# Mutational analysis of a nanobody designed against phosphonoacetate hydrolase

Target, phosphonoacetate hydrolase: MDTKDSNGNILEDGDNVHVTKDLKIKGMSKTLKRGNVIKNIRLTTNPQEVECRVGKAQIVLKTRFLKKS

Starting nanobody, numbered sequentially along its chain: EVQLVESGGGLVQPGGSLRLSCAASGFTVSTYYIGWFRQAPGQEREFVALISRNTGTTDYSDSARGRFTISRDNAKNTVYLQMNSLKPEDTGVYFCAADRNSAVLNAEYFDYWGQGTQVTVSS

In silico complex, binder last:
Amino acid sequence: MDTKDSNGNILEDGDNVHVTKDLKIKGMSKTLKRGNVIKNIRLTTNPQEVECRVGKAQIVLKTRFLKKS
Amino acid sequence: EVQLVESGGGLVQPGGSLRLSCAASGFTVSTYYIGWFRQAPGQEREFVALISRNTGTTDYSDSARGRFTISRDNAKNTVYLQMNSLKPEDTGVYFCAADRNSAVLNAEYFDYWGQGTQVTVSS
Repeated sequence: MDTKDSNGNILEDGDNVHVTKDLKIKGMSKTLKRGNVIKNIRLTTNPQEVECRVGKAQIVLKTRFLKKS
Repeated sequence: EVQLVESGGGLVQPGGSLRLSCAASGFTVSTYYIGWFRQAPGQEREFVALISRNTGTTDYSDSARGRFTISRDNAKNTVYLQMNSLKPEDTGVYFCAADRNSAVLNAEYFDYWGQGTQVTVSS
């Protein structure tokens, strides 16, 4: 099953994405600002999400808030 | 089918306490992130408290920290919000929300929502 960004573009391991709106991160005061680029994503078994590194944290982000860079 | 039902709201005086309940059906509460959000008239839903899936670690907004406590009763499949030292600015509709994988506290990130329960703190 294909993992797709918010525009329907196919995502793969190692792709770069950017967030499409400001996201408040659990457990941190850091806000991930709209347009921030996240590099080297990893797919999960859920095609509606990807695993990402933001700072030192490994977090899961929903693809509907991401665009392929 | 996933359902969340809030209860326990009401009218209280400043300094009073309320305990809100969020009864879940269609899923096991310990496997989801469960959050409380509140909405005053004309405003967006704002984050109040979160209890993380599995571990049960908690997070609070600055306005809730020290006054509110989120907790989980797995046997009753229910999450609670104990609200102490209530202030008029706490007035609003309180919503329970659930999401499987939310590392994000934005309301729009949560997939499942209850109908809300009104809390009114009279001045």

All structures and changes in binding described here come from computation, not experiment.

## Mutant 1

The binder receives two mutations, serine 52 to glycine in CDR2 and tyrosine 109 to phenylalanine in CDR3. Ser52 grazes target Lys26, while Tyr109 rests against target Leu23, Lys62 and Phe65 and hydrogen-bonds to Lys62 through both backbone and side chain.

Built from the starting design, this mutant is predicted to be the weaker binder, so the start remains the running best. Gly52 has no lasting contact, and Phe109 loses the side-chain hydrogen bond and the packing against Lys62. Giving up the hydroxyl with no added surface in return may be costly, though a more flexible CDR2 could also contribute.

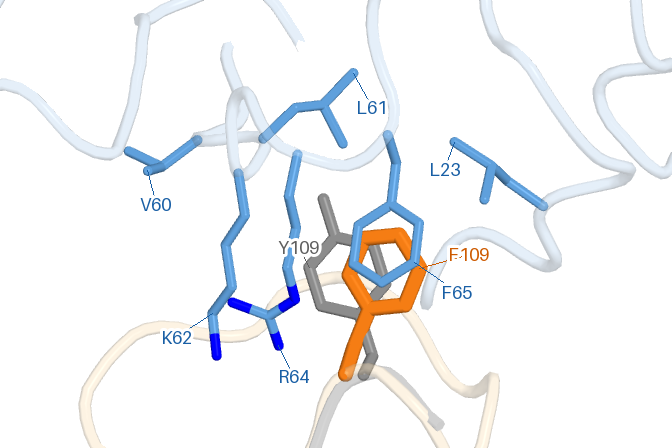
Tyrosine 109 to phenylalanine, with the old side chain in gray, the new one in orange, and target residues including Leu23, Lys62 and Phe65 in blue. Here and below, any dashes link polar atoms that lie close in one sampled model; the text follows the consensus of the predictions, so the two can differ.

## Mutant 2

In CDR3, serine 102 to alanine accompanies glutamate 108 to aspartate. Ser102 has no persistent contact; Glu108 forms a salt bridge with target Lys21, lies against Phe65 and bonds to Arg64 through its backbone.

The pair is likely beneficial for predicted binding and becomes the running best. Asp108 keeps those interactions, and Ala102 brushes target Lys26. Binder Asn101 shifts its hydrogen bond from target Glu49 to the Val60 backbone, while binder Tyr109 gains a backbone bond to Arg64 and leaves Leu23. The shorter acid may hold the salt bridge with less loss of freedom, but neither mutation is tested alone.

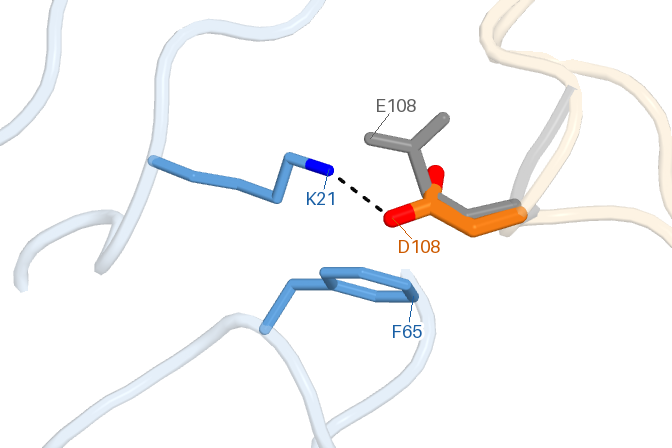
Glutamate 108 to aspartate, beside target Lys21 and Phe65.

## Mutant 3

This mutant combines valine 104 to aspartate with tyrosine 109 to tryptophan, both in CDR3. Val104 contacts target Leu23, and Tyr109 now lies against target Leu61, Lys62 and Phe65.

Predicted affinity is greatly diminished versus the running best, and both mutations are dropped. No reliable bound arrangement emerges. Placing a carboxylate beside a leucine is a plausible cause, although the larger ring cannot be excluded.

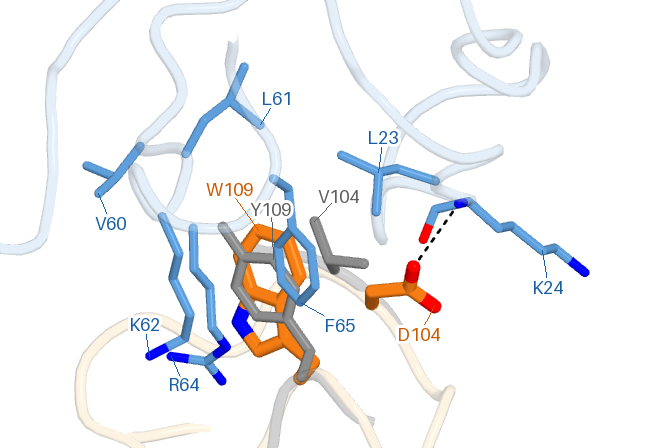
Valine 104 to aspartate and tyrosine 109 to tryptophan, near target Leu23, Lys62 and Phe65.

## Mutant 4

The CDR3 mutations are aspartate 99 to tyrosine and asparagine 101 to glycine. Asp99 forms a salt bridge with target Lys62, and Asn101 touches target Val60 and bonds to its backbone.

The computed call is that binding is sharply down, leaving the running best unchanged. The complex cannot be modelled with confidence. Removing a charge pair, loosening the loop with glycine, or both may be responsible.

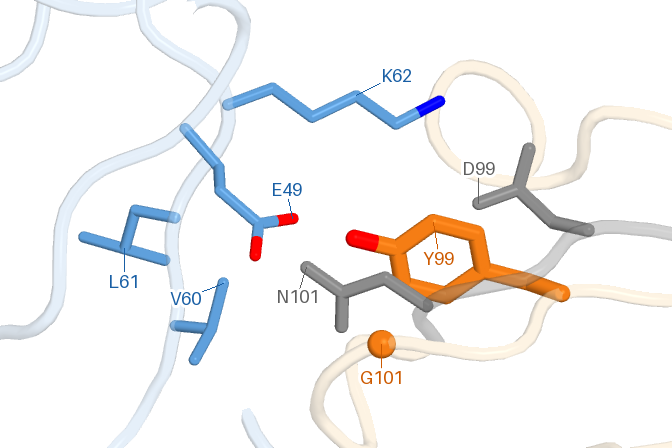
Aspartate 99 to tyrosine and asparagine 101 to glycine, near target Glu49, Val60 and Lys62.

## Mutant 5

Aspartate 59 to glutamine in CDR2 is paired with tyrosine 109 to tryptophan. Asp59 lies against target Lys26; Tyr109 contacts target Leu61, Lys62 and Phe65, with its hydroxyl bonded to the Lys62 backbone.

Calculations indicate that the pair is roughly neutral toward complex formation, and it is not carried forward. Gln59 only skims Lys26 and Gly27, and binder Asn101 stops packing against target Val60. Trp109 retains the ring contacts and its own backbone bonds, so its broader surface may offset the missing hydroxyl.

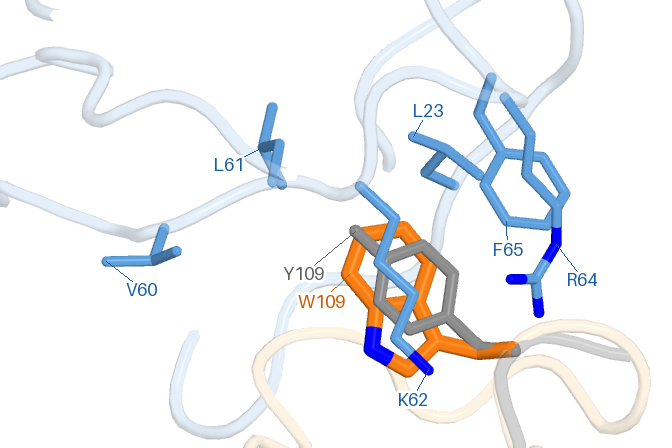
Tyrosine 109 to tryptophan, with target Leu61, Lys62, Arg64 and Phe65.

## Mutant 6

Two CDR3 amides change, asparagine 101 to glutamate and asparagine 106 to glutamine. Asn101 engages target Val60, while Asn106 bonds to the backbone of target Asp22 and Lys24 and rests on Leu23.

This variant of the running best is modelled as the weaker binder and is set aside. Glu101 sits near target Glu49, where repulsion is likely. Gln106 keeps its hydrogen bonds but leaves Leu23, and binder Leu105 loses its backbone pairing with Lys24, suggesting that the longer amide displaces the loop.

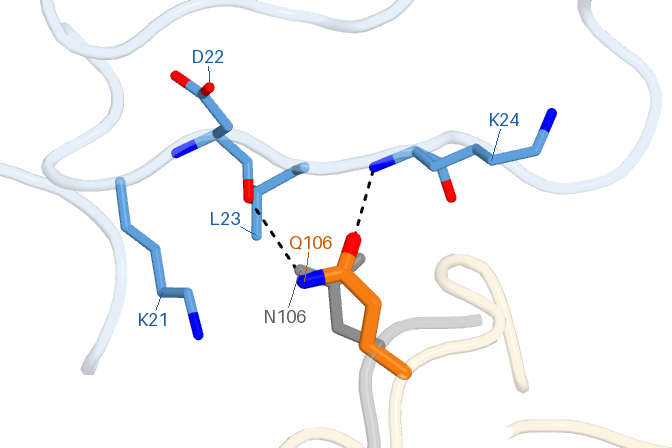
Asparagine 106 to glutamine, alongside target Asp22, Leu23 and Lys24.

## Mutant 7

A single mutation, valine 104 to alanine, trims a CDR3 side chain that contacts target Leu23.

The mutation is expected to benefit binding and is carried into the running best. Ala104 still reaches Leu23, binder Tyr33 now leans on target Lys26, and binder Asn101 regains its hydrogen bond to target Glu49. A smaller nonpolar residue probably lets the surrounding loops settle closer to the target.

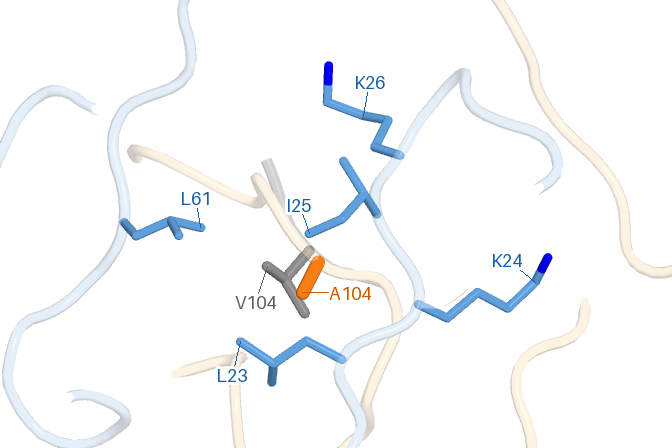
Valine 104 to alanine, among target Leu23, Ile25, Lys26 and Leu61.

## Mutant 8

Leucine 105 to asparagine is combined with tyrosine 109 to arginine in CDR3. Leu105 pairs backbone to backbone with target Lys24 and contacts Lys26; Tyr109 sits against target Lys62 and Phe65.

Computed affinity falls far below that of the running best, which is retained. The mutant has no dependable placement on the target. Both mutations remove hydrophobic surface, and arginine would add positive charge near target Lys62 and Arg64; either effect could explain the loss.

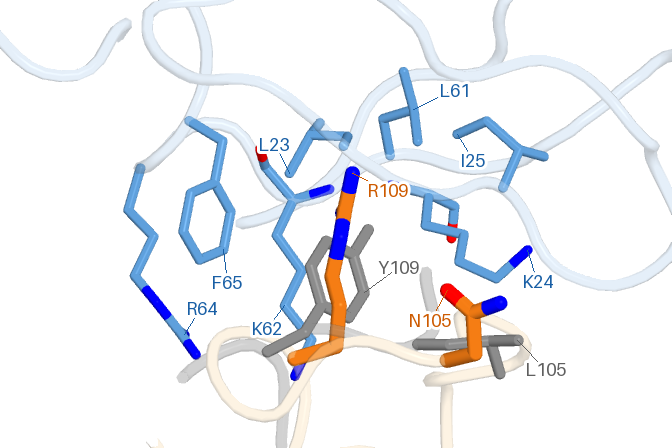
Leucine 105 to asparagine and tyrosine 109 to arginine, overlaid on the earlier design's pose near target Lys24, Lys62, Arg64 and Phe65.

## Mutant 9

Tyrosine 33 to aspartate in CDR1 accompanies tyrosine 109 to tryptophan. Tyr33 contacts target Lys26, while Tyr109 contacts target Lys62 and Phe65 and hydrogen-bonds to the former.

The prediction is that binding is up, and this mutant becomes the running best. Asp33 forms a salt bridge with Lys26, which also gains a hydrogen bond from binder Ser52 but lies near the like-charged binder Arg53. Trp109 spans target Leu23, Leu61, Lys62 and Phe65, while binder Asn101 loses its hold on target Glu49 and Val60. The charge pair and wider aromatic contact plausibly outweigh these costs, although their shares are unresolved.

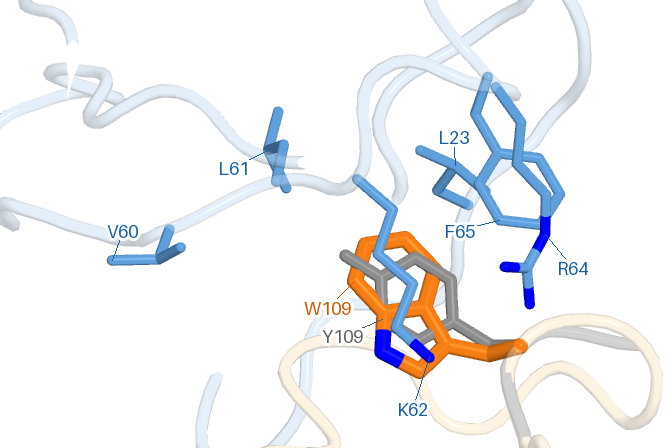
Tyrosine 109 to tryptophan, with target Leu23, Leu61, Lys62 and Phe65.

## Mutant 10

The mutations are leucine 50 to tyrosine in CDR2 and leucine 105 to arginine in CDR3. Both leucines lie against target Lys26, and Leu105 also contacts target Lys24.

Calculations indicate that the pair strongly disfavors complex formation, so it is discarded. Tyr50 still meets Lys26, but binder Ser52 loses its bond there. Arg105 keeps the backbone pairing without the packing, and new contacts from binder Ala102 and Ala104 do not compensate. A cation probably suits this lysine-rich loop poorly, though the bulkier tyrosine may share the blame.

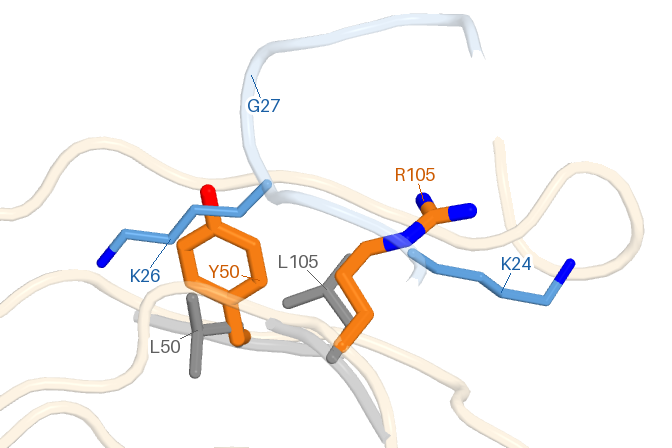
Leucine 50 to tyrosine and leucine 105 to arginine, near target Lys24, Lys26 and Gly27.

## Mutant 11

Aspartate 108 to glutamate is made together with tryptophan 109 to phenylalanine. Asp108 pairs with target Lys21, and Trp109 covers target Leu23, Leu61, Lys62 and Phe65.

Derived from the running best, this mutant is predicted to be much the weaker binder and is not kept. Its bound geometry is too uncertain to assign contacts. A longer acid next to a smaller ring may unsettle this stretch of CDR3.

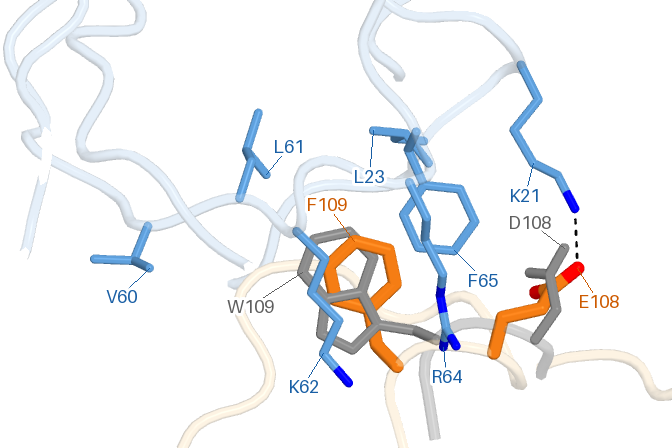
Aspartate 108 to glutamate and tryptophan 109 to phenylalanine, near target Lys21, Leu23, Lys62 and Phe65.

## Mutant 12

Aspartate 108 to threonine alters the CDR3 residue that forms a salt bridge with target Lys21 and touches Phe65.

Relative to the running best, the mutation is expected to be detrimental to binding, and Asp108 stays. Thr108 preserves the Phe65 contact and the backbone bond to target Arg64, but offers Lys21 only a hydrogen bond. The negative charge itself therefore appears to matter.

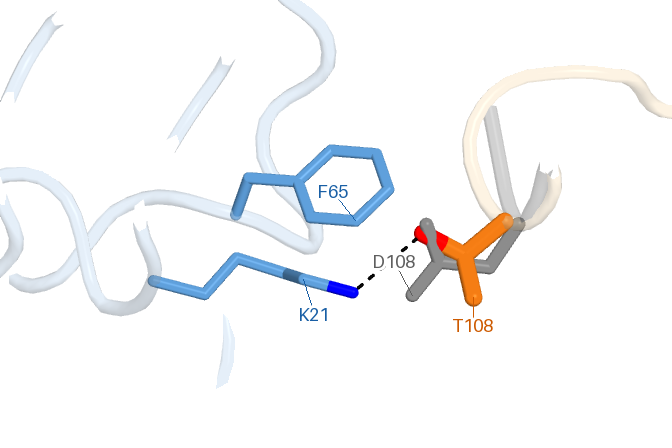
Aspartate 108 to threonine, beside target Lys21 and Phe65.

## Mutant 13

Aspartate 59 to tyrosine in CDR2 is joined by alanine 102 to leucine in CDR3. Both original residues lightly touch target Lys26, and Asp59 also grazes Gly27.

Modelled affinity is greatly diminished, and the running best stands. Tyr59 lies against Lys26, Leu102 remains peripheral, and binder Ala104 makes firmer contact with target Leu23. These contacts do not explain the loss, though removing an acid near a lysine or crowding the loop might contribute.

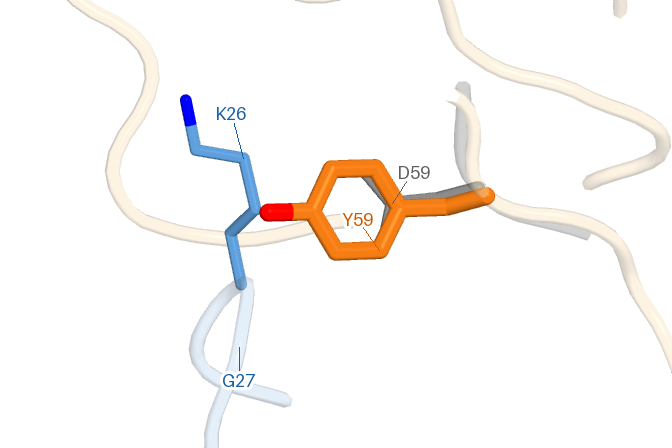
Aspartate 59 to tyrosine, next to target Lys26 and Gly27.

## Mutant 14

Asparagine 101 to tryptophan enlarges a CDR3 residue that now makes only glancing contact with target Val60 and Lys62.

The computed call is that binding is down, so Asn101 is retained. Trp101 rests on Val60, but binder Trp109 loses contact with target Leu23. The added bulk may gain local packing at the expense of a more useful fit elsewhere.

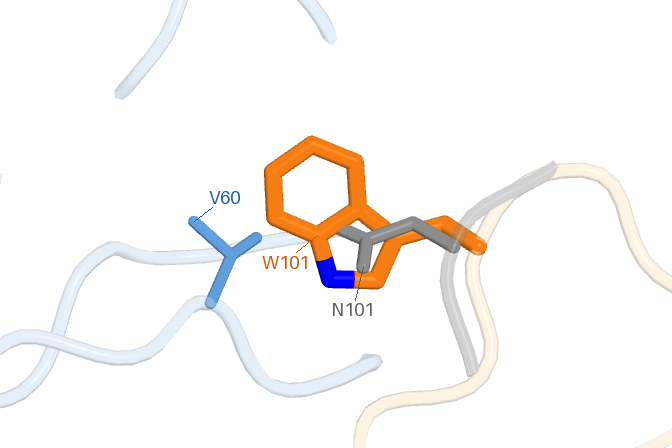
Asparagine 101 to tryptophan, beside target Val60.

## Mutant 15

Alanine 104 to tyrosine changes a CDR3 residue in light contact with the target segment from Leu23 to Lys26.

Calculations indicate that the mutation heavily disfavors complex formation, and it is dropped. No credible complex is obtained. Given that alanine also outperforms valine here, the likeliest reading is that there is too little room for a ring.

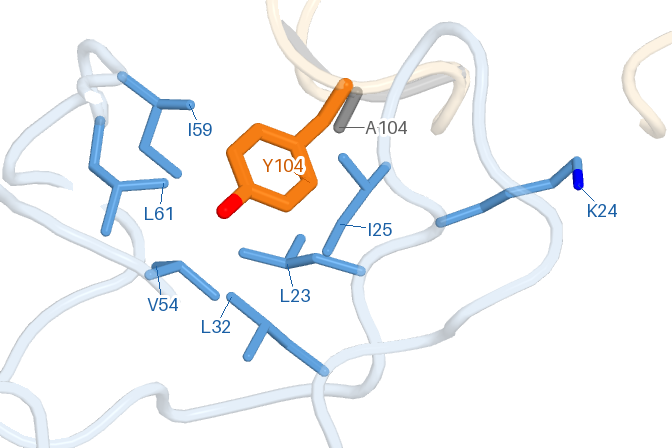
Alanine 104 to tyrosine, among target Leu23, Ile25, Leu32, Val54, Ile59 and Leu61.

## Mutant 16

Asparagine 106 to glutamate replaces the CDR3 amide that bonds to the backbone of target Asp22 and Lys24 and contacts Leu23.

This variant is predicted to bind far more weakly than the running best and is rejected. Glu106 keeps the Leu23 contact and the Lys24 bond but loses the bond to Asp22. Unlike an amide, a carboxylate cannot donate a hydrogen bond to a backbone carbonyl, which, with the extra length, probably accounts for the drop.

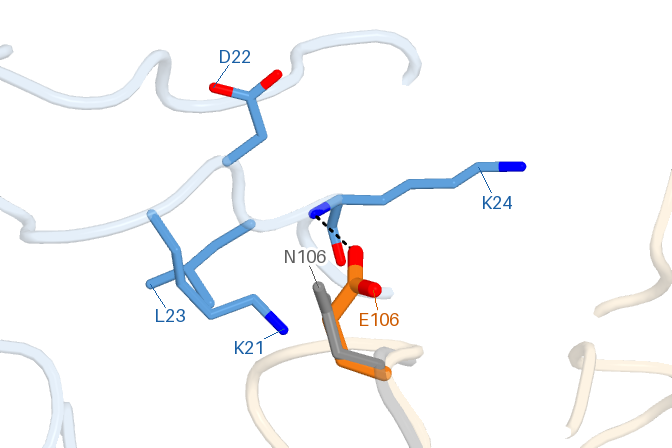
Asparagine 106 to glutamate, alongside target Asp22, Leu23 and Lys24.

## Mutant 17

Isoleucine 34 to valine in CDR1 is combined with tryptophan 109 to phenylalanine. Ile34 has no stable target contact; Trp109 covers target Leu23, Leu61, Lys62 and Phe65, and its backbone bonds to Lys62 and Arg64.

The pair is likely detrimental to predicted binding and is not adopted. Val34 likewise makes no lasting contact, while Phe109 loses Leu23 and the bond to Arg64. The smaller ring seems to fill the site less well, although an internal effect of Val34 remains possible.

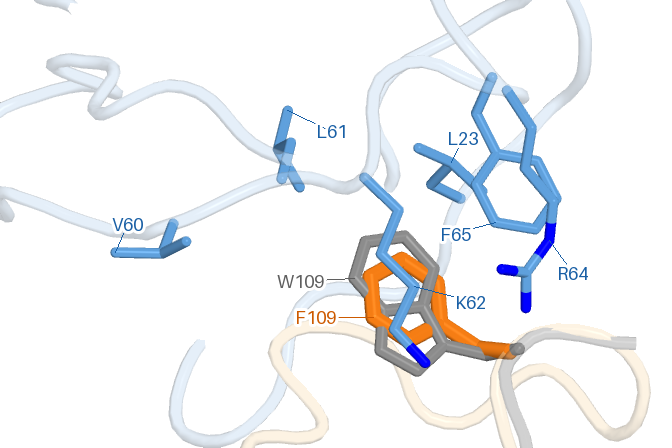
Tryptophan 109 to phenylalanine, with target Leu23, Leu61, Arg64 and Phe65.

## Final design and target preferences

The best design overall is mutant 9, predicted to bind far better than the start. It carries tyrosine 33 to aspartate, serine 102 to alanine, valine 104 to alanine, glutamate 108 to aspartate and tyrosine 109 to tryptophan, and its interface is modelled with confidence.

Final sequence: EVQLVESGGGLVQPGGSLRLSCAASGFTVSTYDIGWFRQAPGQEREFVALISRNTGTTDYSDSARGRFTISRDNAKNTVYLQMNSLKPEDTGVYFCAADRNAAALNADWFDYWGQGTQVTVSS

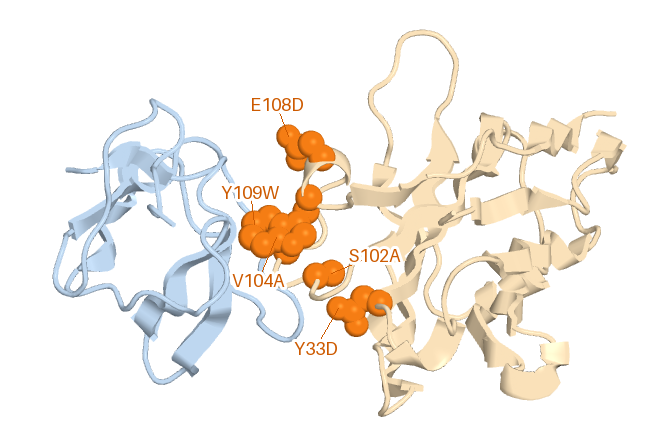
The whole final complex, with the target in pale blue, the binder in pale orange and the side chains that differ from the start as orange spheres.

The predictions favor a binder that meets this basic surface with well-placed acids: Asp33 for target Lys26, Asp108 for Lys21, Asp99 for Lys62, and Asp111 for Lys62 and Arg64. They also favor a CDR3 that follows the target's backbone, with binder Ala103 and Leu105 pairing with target Lys26 and Lys24, and the short amide of Asn106 bridging Asp22 and Lys24. The preferred packing comes from leucines at binder positions 50 and 105, a small alanine at 104, and tryptophan or tyrosine at 109 over the target's patch of Leu23, Leu61 and Phe65.

Single mutations argue against large aromatics at binder positions 101 and 104, an acid at 106, and loss of the charge at 108. Less directly, paired mutations argue against arginine at 105 or 109, phenylalanine at 109, acids at 101 or 104, added bulk at 59 and 102 together, and removal of Asp99. Negative charge is thus predicted to help where it meets a lysine or arginine, and to hurt where it faces a backbone carbonyl, another acid or a nonpolar surface.